Engineer: A glycine lies in one of the target's helices, with no side chain to keep the binder at a distance. The target is an archaeal 4-vinyl reductase 4VR domain-containing protein, and the binder is a 75-residue minibinder.

Target: MSPDDRNIRITQHELREIKEIYQSVMNLAANGLFFRAGQVIGRDLAKRAEDQGGNYLAVAADILVEEGWVSSAELDREQVKVEGCIEVVRGSDRSCNMLRGILAEIYARHYETKLFCHEVECAGSGSPKCTFQIRKGVL

Starting binder: GKEELEKVGEELIEYLKNKNFREVEDYLIMLQDEFPDHFFSILVLYKLLEALMAGEKISEKEIRSTTEKVIKILM

In silico complex, binder last:
């Protein structure tokens, strides 16, 4: 990240409203764009986690919490469990598409290969946590 | 590679036929990520998925031909 970059703040409500605009235009295809947006964010987050030194996955988890993506995160070898993902929508399943893009990039840097991230359990459907699996792409 | 993409195509066809719509969406997001410059071609598959989720009756022959056409474009 450039030392001259400025940050802005948006609320969870604003993020949800923005995502709903794109979903109203593109329907399900918007979710793929949210994943790619997450990859952009995750690329920079992963670099910062690496640059800080120490336990990379633990540092990445701390940054996710500090920046408000989740309330807590457990980043294991090939599975991630989080509480309080900012993208969760009550009554909606598998809504955490930006976060899964962020996670894909965190793990892609860790394992030095392109990876994909699946949300296999979501708090929006009543589970206590969102659970993600890190997988190799099929391509 | 071409072989992997042909396998993805066959799996998509089977998921669409069996109404495993979550798996289809995951595959479409993956394809969108791998082929960002083919967005409009992949959108064809999103529209097929949306139609089936809405309960439209689409034949297995049409599911296969539509999916194979898009996969060939990605090759």
């Amino acid at each position: 990240m450039s030392p001259d970059d400025r940050n802005i703040r948006i609320t969870q409500h604003e993020l949800r409203e923005i995502k709903e605009i794109y979903q109203s235009v593109m329907n399900l295809a918007a979710n793929g764009l949210f994943f790619r947006a997450g990859q952009v964010i995750g690329r920079d987050l992963a670099k910062r986690a690496e640059d800080q030194g120490g336990n990379y996955l633990a540092v990445a988890a701390d940054i996710l919490v500090e920046e408000g993506w989740v309330s807590s995160a457990e980043l294991d070898r090939e599975q991630v469990k989080v509480e309080g993902c900012i993208e969760v929508v009550r009554g909606s399943d598998r809504s955490c598409n930006m976060l899964r893009g962020i996670l894909a990039e965190i793990y892609a840097r860790h394992y030095e290969t392109k990876l994909f991230c699946h949300e296999v359990e979501c708090a929006g459907s009543g589970s206590p946590k969102c659970t993600f699996q890190i997988r190799k792409g099929v391509l | 590679g071409k072989e992997e993409l042909e396998k993805v195509g066959e799996e998509l066809i089977e998921y669409l036929k069996n109404k495993n719509f979550r798996e289809v969406e995951d595959y479409l997001i993956m394809l969108q990520d791998e082929f960002p410059d083919h967005f409009f071609s992949i959108l064809v598959l999103y529209k097929l998925l949306e139609a089936l989720m809405a309960g439209e009756k689409i034949s297995e022959k049409e599911i296969r031909s539509t999916t194979e056409k898009v996969i060939k474009i990605l090759m």

Analyst: That glycine is the target's Gly32. Every structure and outcome here is computed by a model, so each is plausible but unconfirmed by experiment.

Engineer: The template, our best design so far, begins as the starting binder. Its loop residue Phe35 rests on the target's Leu139. What does F35Y do?

Analyst: Predicted binding hardly changes, so the template stays. Tyr35 only grazes Leu139, suggesting that this contact matters little.

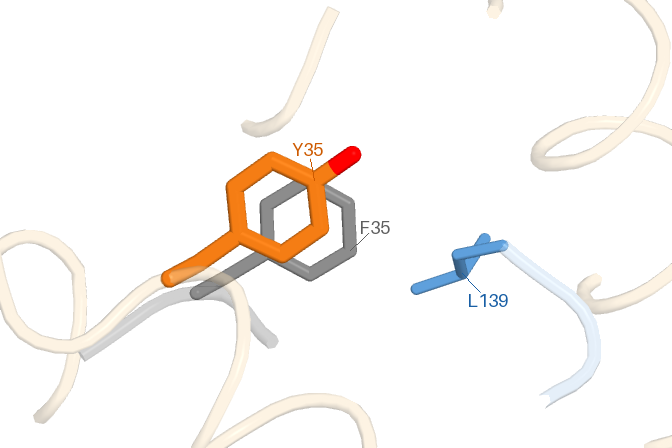
F35Y beside the target's Leu139, with the old side chain gray, the new one orange and target residues blue. The close-ups each come from a single predicted structure, whose polar contacts are dashed; the discussion ignores those that don't recur across predictions.

Engineer: In the binder's second helix, Asp33 hydrogen-bonds to the target's Gln39 and forms a salt bridge with Lys114. How about D33Y?

Analyst: This variant is predicted to bind worse and is dropped. Tyr33 lies against the target's Phe35, Gln39, Lys114 and Leu115, and bonds to the Leu115 backbone. That apparently fails to replace the aspartate's polar interactions, even though the binder's Glu34 takes over the salt bridge.

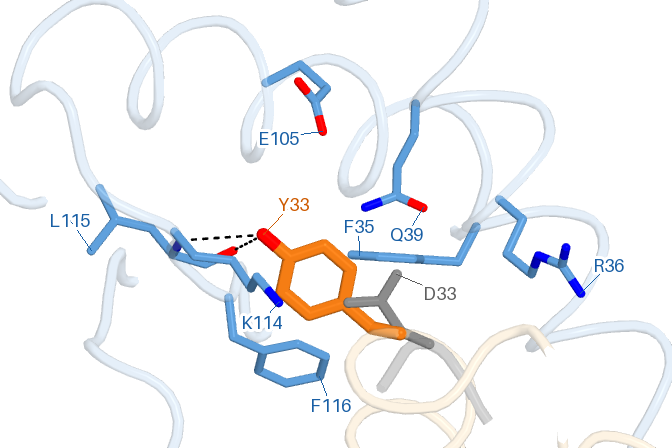
D33Y with the target's Phe35, Gln39, Lys114 and Leu115.

Engineer: What about E4I with Q32R? Glu4, in the first helix, brushes the target's Val138 and Leu139, while Gln32, in the second, sits on Gly32.

Analyst: The pair is predicted to bind far worse and is discarded. The model cannot place the binder reliably, so there are no contacts to interpret. A long, positive arginine may fit poorly over the glycine, but neither edit is isolated.

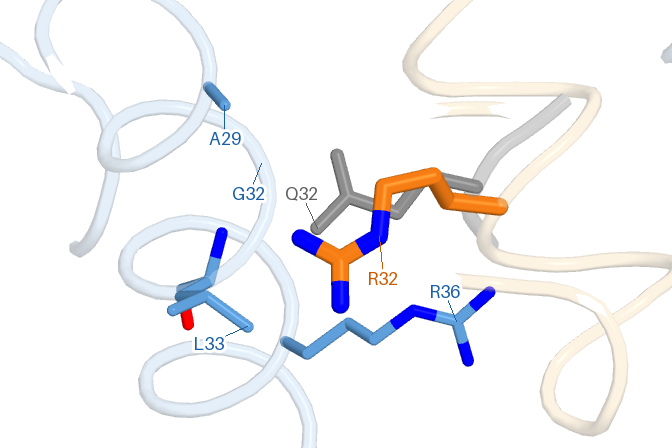
Q32R with the target's Ala29, Gly32, Leu33 and Arg36.

Engineer: And D33H with L49W? Asp33 holds the target's Gln39 and Lys114, and Leu49, in the third helix, touches its Leu28.

Analyst: Predicted binding is worse, and we keep the template. Trp49 still meets Leu28, while His33 leans on the target's Lys114 and Phe116 without bonding to Gln39. That echoes the tyrosine, although the tryptophan could share the blame.

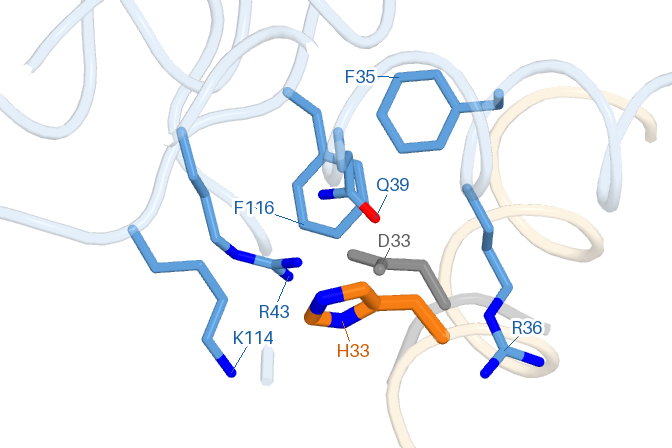
D33H with the target's Gln39, Lys114 and Phe116.

Engineer: The binder's Leu31, in the second helix, hardly reaches the target's Leu139. What happens with L31E?

Analyst: It is predicted to bind far worse, with no dependable placement on the target, and is rejected. So faint a contact doesn't explain this. Perhaps the leucine supports the binder's own core, where a charge would be costly.

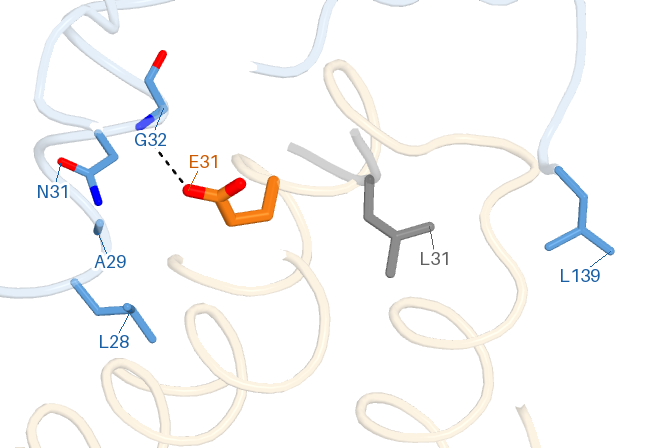
L31E with the target's Leu28, Asn31, Gly32 and Leu139.

Engineer: Arg22, in the second helix, pairs with the target's Asp93 and lies against Arg94, despite their shared charge. Does R22K matter?

Analyst: The variant is predicted to bind about as well, so Arg22 remains. Lys22 keeps the Asp93 salt bridge and the contact with Arg94, and its backbone hydrogen-bonds to Arg94. The two positive side chains seem interchangeable.

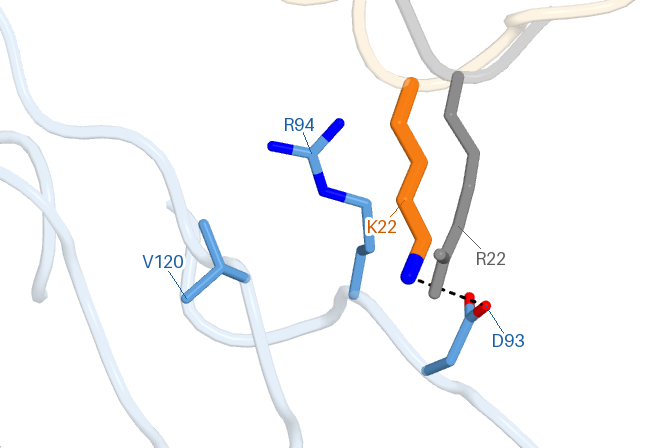
R22K with the target's Asp93, Arg94 and Val120.

Engineer: Consider D26Q with I29H, both in the second helix. Asp26 forms salt bridges with the target's Arg94 and Arg100 and a hydrogen bond with His118. Ile29 covers the target's Asn31, Gly32 and Phe35.

Analyst: Together they are predicted to bind worse, and neither is kept. Gln26 only skims Arg94, and His29 shifts toward the target's Leu28 and Asn31. Losing the charge pairing or the nonpolar cover over Gly32 and Phe35 could each account for it.

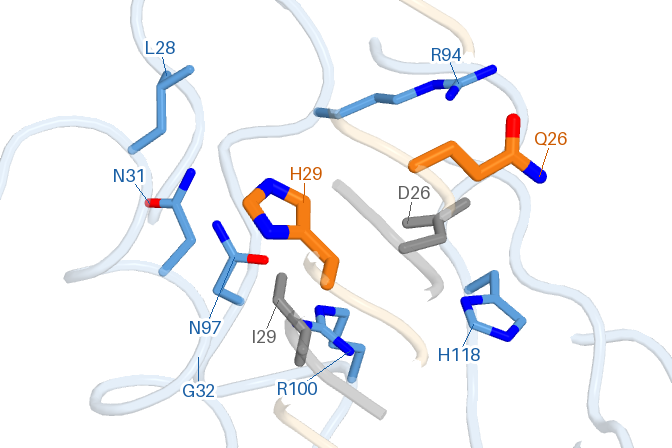
I29H and D26Q with the target's Leu28, Asn31, Arg94, Arg100 and His118.

Engineer: Met30, on the same helix, lies against the target's Phe116 and Val138. What comes of M30E?

Analyst: This one is predicted to bind better and becomes the template. Glu30 keeps both contacts, reaches the target's Gly137 and His118, and hydrogen-bonds to His118 and the Val138 backbone. The likely benefit is a side chain that still packs along its length while its tip bonds to exposed polar groups.

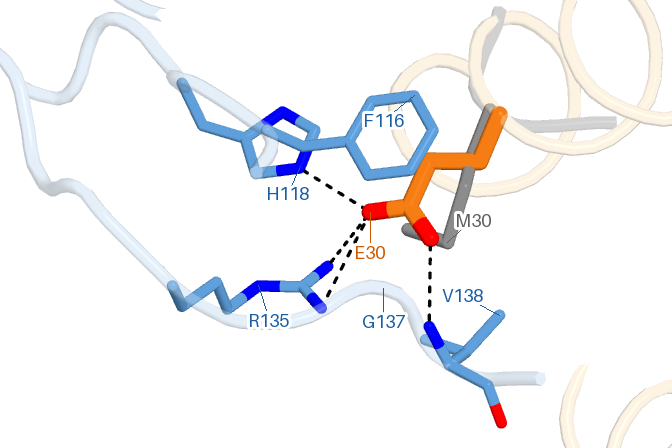
M30E with the target's Phe116, His118, Gly137 and Val138.

Engineer: Glu50, in the third helix, contacts the target's Asn27 and Leu28 and bonds to the Leu28 backbone. How does E50Q fare?

Analyst: Binding is predicted to be much the same, and the template is unchanged. Gln50 makes the same contacts, so reach and hydrogen bonding probably count for more than charge.

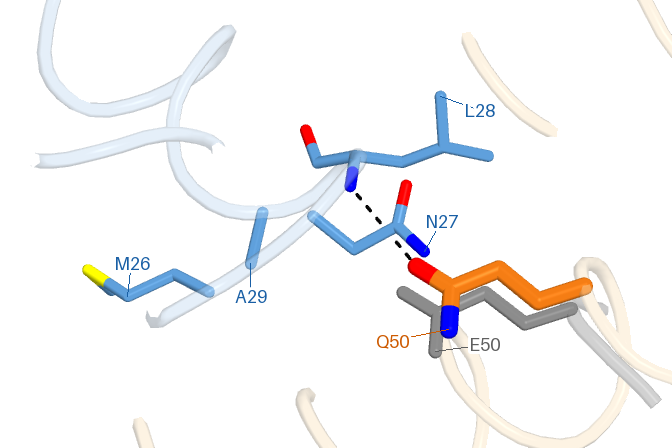
E50Q with the target's Met26, Asn27, Leu28 and Ala29.

Engineer: In this template, Ile29 touches the target's Gly32, Phe35 and Arg100. What about I29V?

Analyst: There is no real change in predicted binding, so isoleucine stays. Val29 meets the same residues, and a slightly smaller branched side chain appears sufficient.

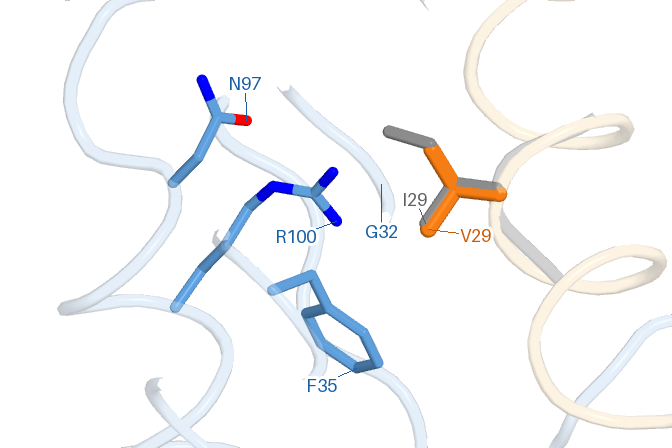
I29V with the target's Gly32, Phe35 and Arg100.

Engineer: Asp33 now touches the target's Phe116 as well as bonding to Gln39 and Lys114. What does D33F give?

Analyst: A variant predicted to bind worse, which we set aside. Phe33 touches those same residues but cannot hydrogen-bond through its side chain, and the binder's Glu30 loses hold of the target's His118. Each ring placed here gives up the Gln39 bond, which may be the common cost.

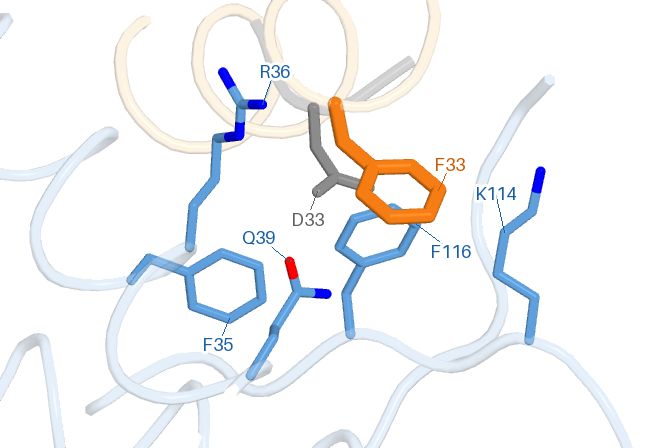
D33F with the target's Gln39, Lys114 and Phe116.

Engineer: Take E4V with R22D. Glu4 is only just in reach of the target's Leu139. Arg22 pairs with its Asp93, contacts Arg94 and bonds to the Glu119 backbone.

Analyst: They are predicted to bind about as well as the template, which stands. Val4 settles on Leu139. Asp22 forms a salt bridge with Arg94 but sits near the negative Asp93, so the reversal plausibly swaps one attraction and repulsion for another.

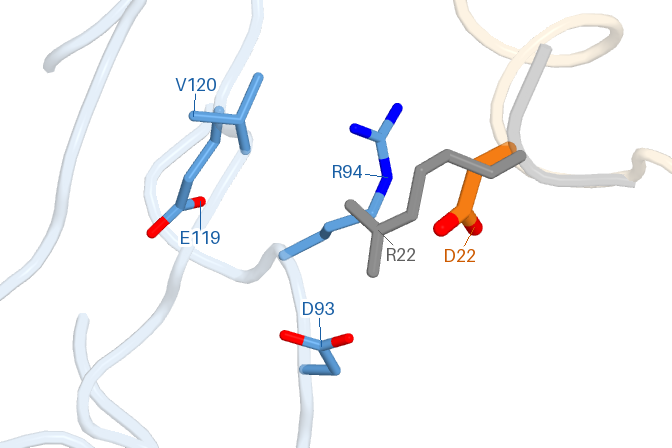
R22D with the target's Asp93, Arg94 and Glu119.

Engineer: In the third helix, Tyr46 covers the target's Leu28 and Ala29, and Glu50 contacts Asn27 and bonds to the Leu28 backbone. What about Y46I with E50S?

Analyst: Predicted binding is far worse, and both edits are dropped. Ile46 still touches Leu28 and Ala29, but Ser50 falls short and loses the hydrogen bond. The binder's Gln32 also slips off the target's Ala29 and Gly32. Shrinking both side chains may loosen this whole patch, though their shares are unknown.

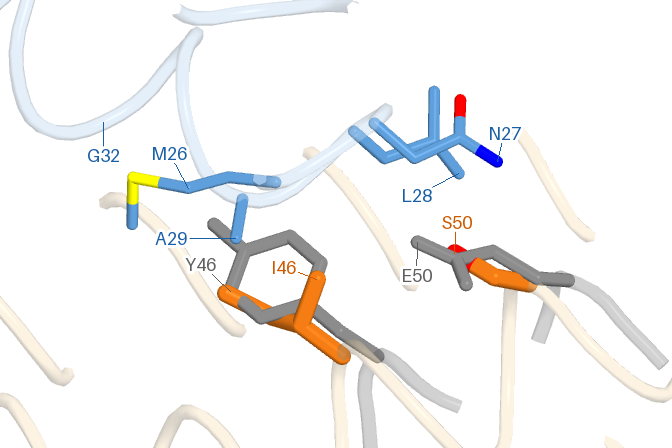
E50S and Y46I with the target's Asn27, Leu28, Ala29 and Gly32.

Engineer: How about E30Q with D33Q? Glu30 bonds to the target's His118 and Val138 backbone, and Asp33 to its Gln39 and Lys114.

Analyst: The variant is predicted to bind comparably and does not replace the template. Gln30 loses His118 but keeps the Val138 backbone bond, while Gln33 loses Lys114 but keeps Gln39. The retained hydrogen bonds may matter more than either negative charge.

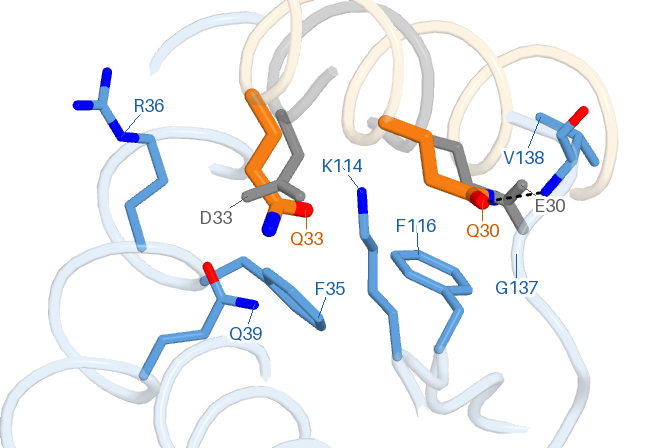
E30Q and D33Q with the target's Gln39, Lys114, Phe116 and Val138.

Engineer: Asp26 currently has a salt bridge to the target's Arg94 and a hydrogen bond to His118. What does D26N do?

Analyst: It is predicted to bind worse, so aspartate stays. Asn26 is nearly the same shape and keeps the His118 bond, but the salt bridge is gone. That points to charge as the requirement here, consistent with the earlier variant containing D26Q.

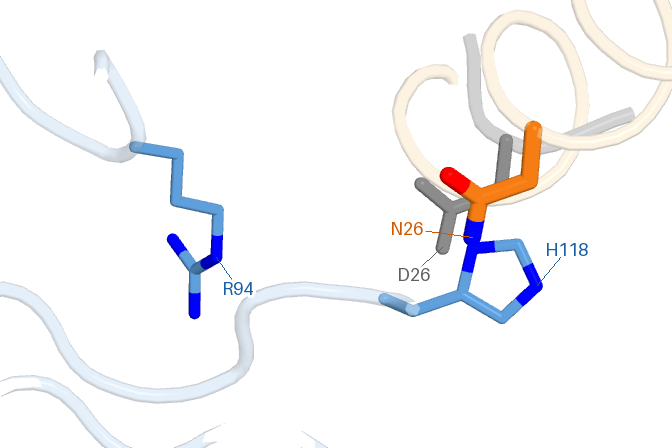
D26N with the target's Arg94 and His118.

Engineer: And D33S with L43Y? Asp33 engages the target's Gln39, Lys114 and Phe116, while Leu43, in the third helix, scarcely touches its Ala29.

Analyst: The pair is predicted to bind better and is carried forward as the template. Ser33 keeps the Gln39 bond and nestles against the target's Phe35 and Phe116, while the binder's Glu34 pairs with Lys114. Tyr43 spreads over the target's Met26 and Ala29. The binder's Glu30 trades His118 for a bond to the Leu139 backbone. A compact polar residue and a broader ring may both help, but neither can be credited alone.

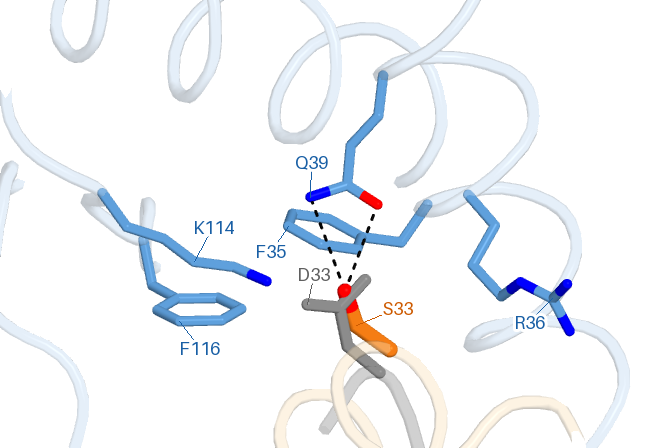
D33S with the target's Phe35, Gln39, Lys114 and Phe116.

Engineer: Here Arg22 lies against the target's Arg94 and bonds to the Glu119 backbone. What about R22D by itself?

Analyst: Predicted binding stays level, and the template keeps Arg22. Asp22 again gains a salt bridge with Arg94 while approaching the target's Asp93. With opposite charges side by side, this spot seems to prefer neither sign.

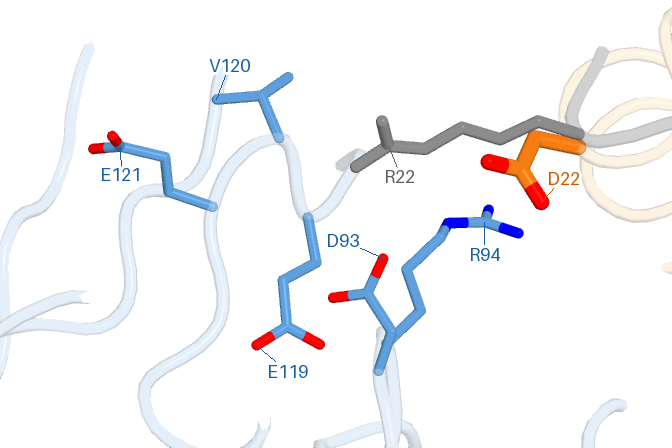
R22D with the target's Asp93, Arg94, Glu119 and Val120.

Engineer: Which design comes out best overall?

Analyst: The one carrying M30E, D33S and L43Y. It is predicted to bind far better than the starting binder, and the model is confident of its interface.

Final binder: GKEELEKVGEELIEYLKNKNFREVEDYLIELQSEFPDHFFSIYVLYKLLEALMAGEKISEKEIRSTTEKVIKILM

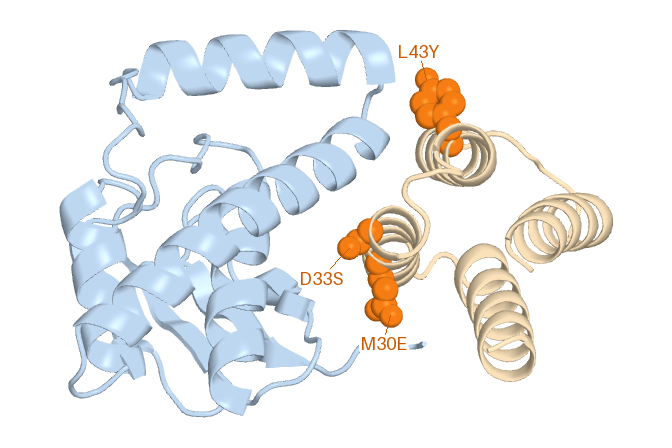
The final complex, with the target pale blue, the binder pale orange and the side chains that differ from the start as orange spheres.

Engineer: So what does this target want from a binder?

Analyst: Along the binder's second helix, the predictions favor a negative charge at 26 for the target's Arg94, and a branched nonpolar residue at 29 over its Gly32 and Phe35. At 30 they favor a long polar side chain that lies on the target's Phe116 and bonds to the Val138 backbone. At 33 they favor a polar residue without a ring that bonds to the target's Gln39.

On the third helix, they favor broad cover of the target's Met26, Leu28 and Ala29, supplied here by Tyr43 and Tyr46, with glutamate or glutamine at 50 reaching the Leu28 backbone. Binder position 22 tolerates either charge, and 35 accepts phenylalanine or tyrosine.

They disfavor rings at 33, neutralizing 26, glutamate at 31, shrinking 46 and 50 together, and the combination of E4I with Q32R.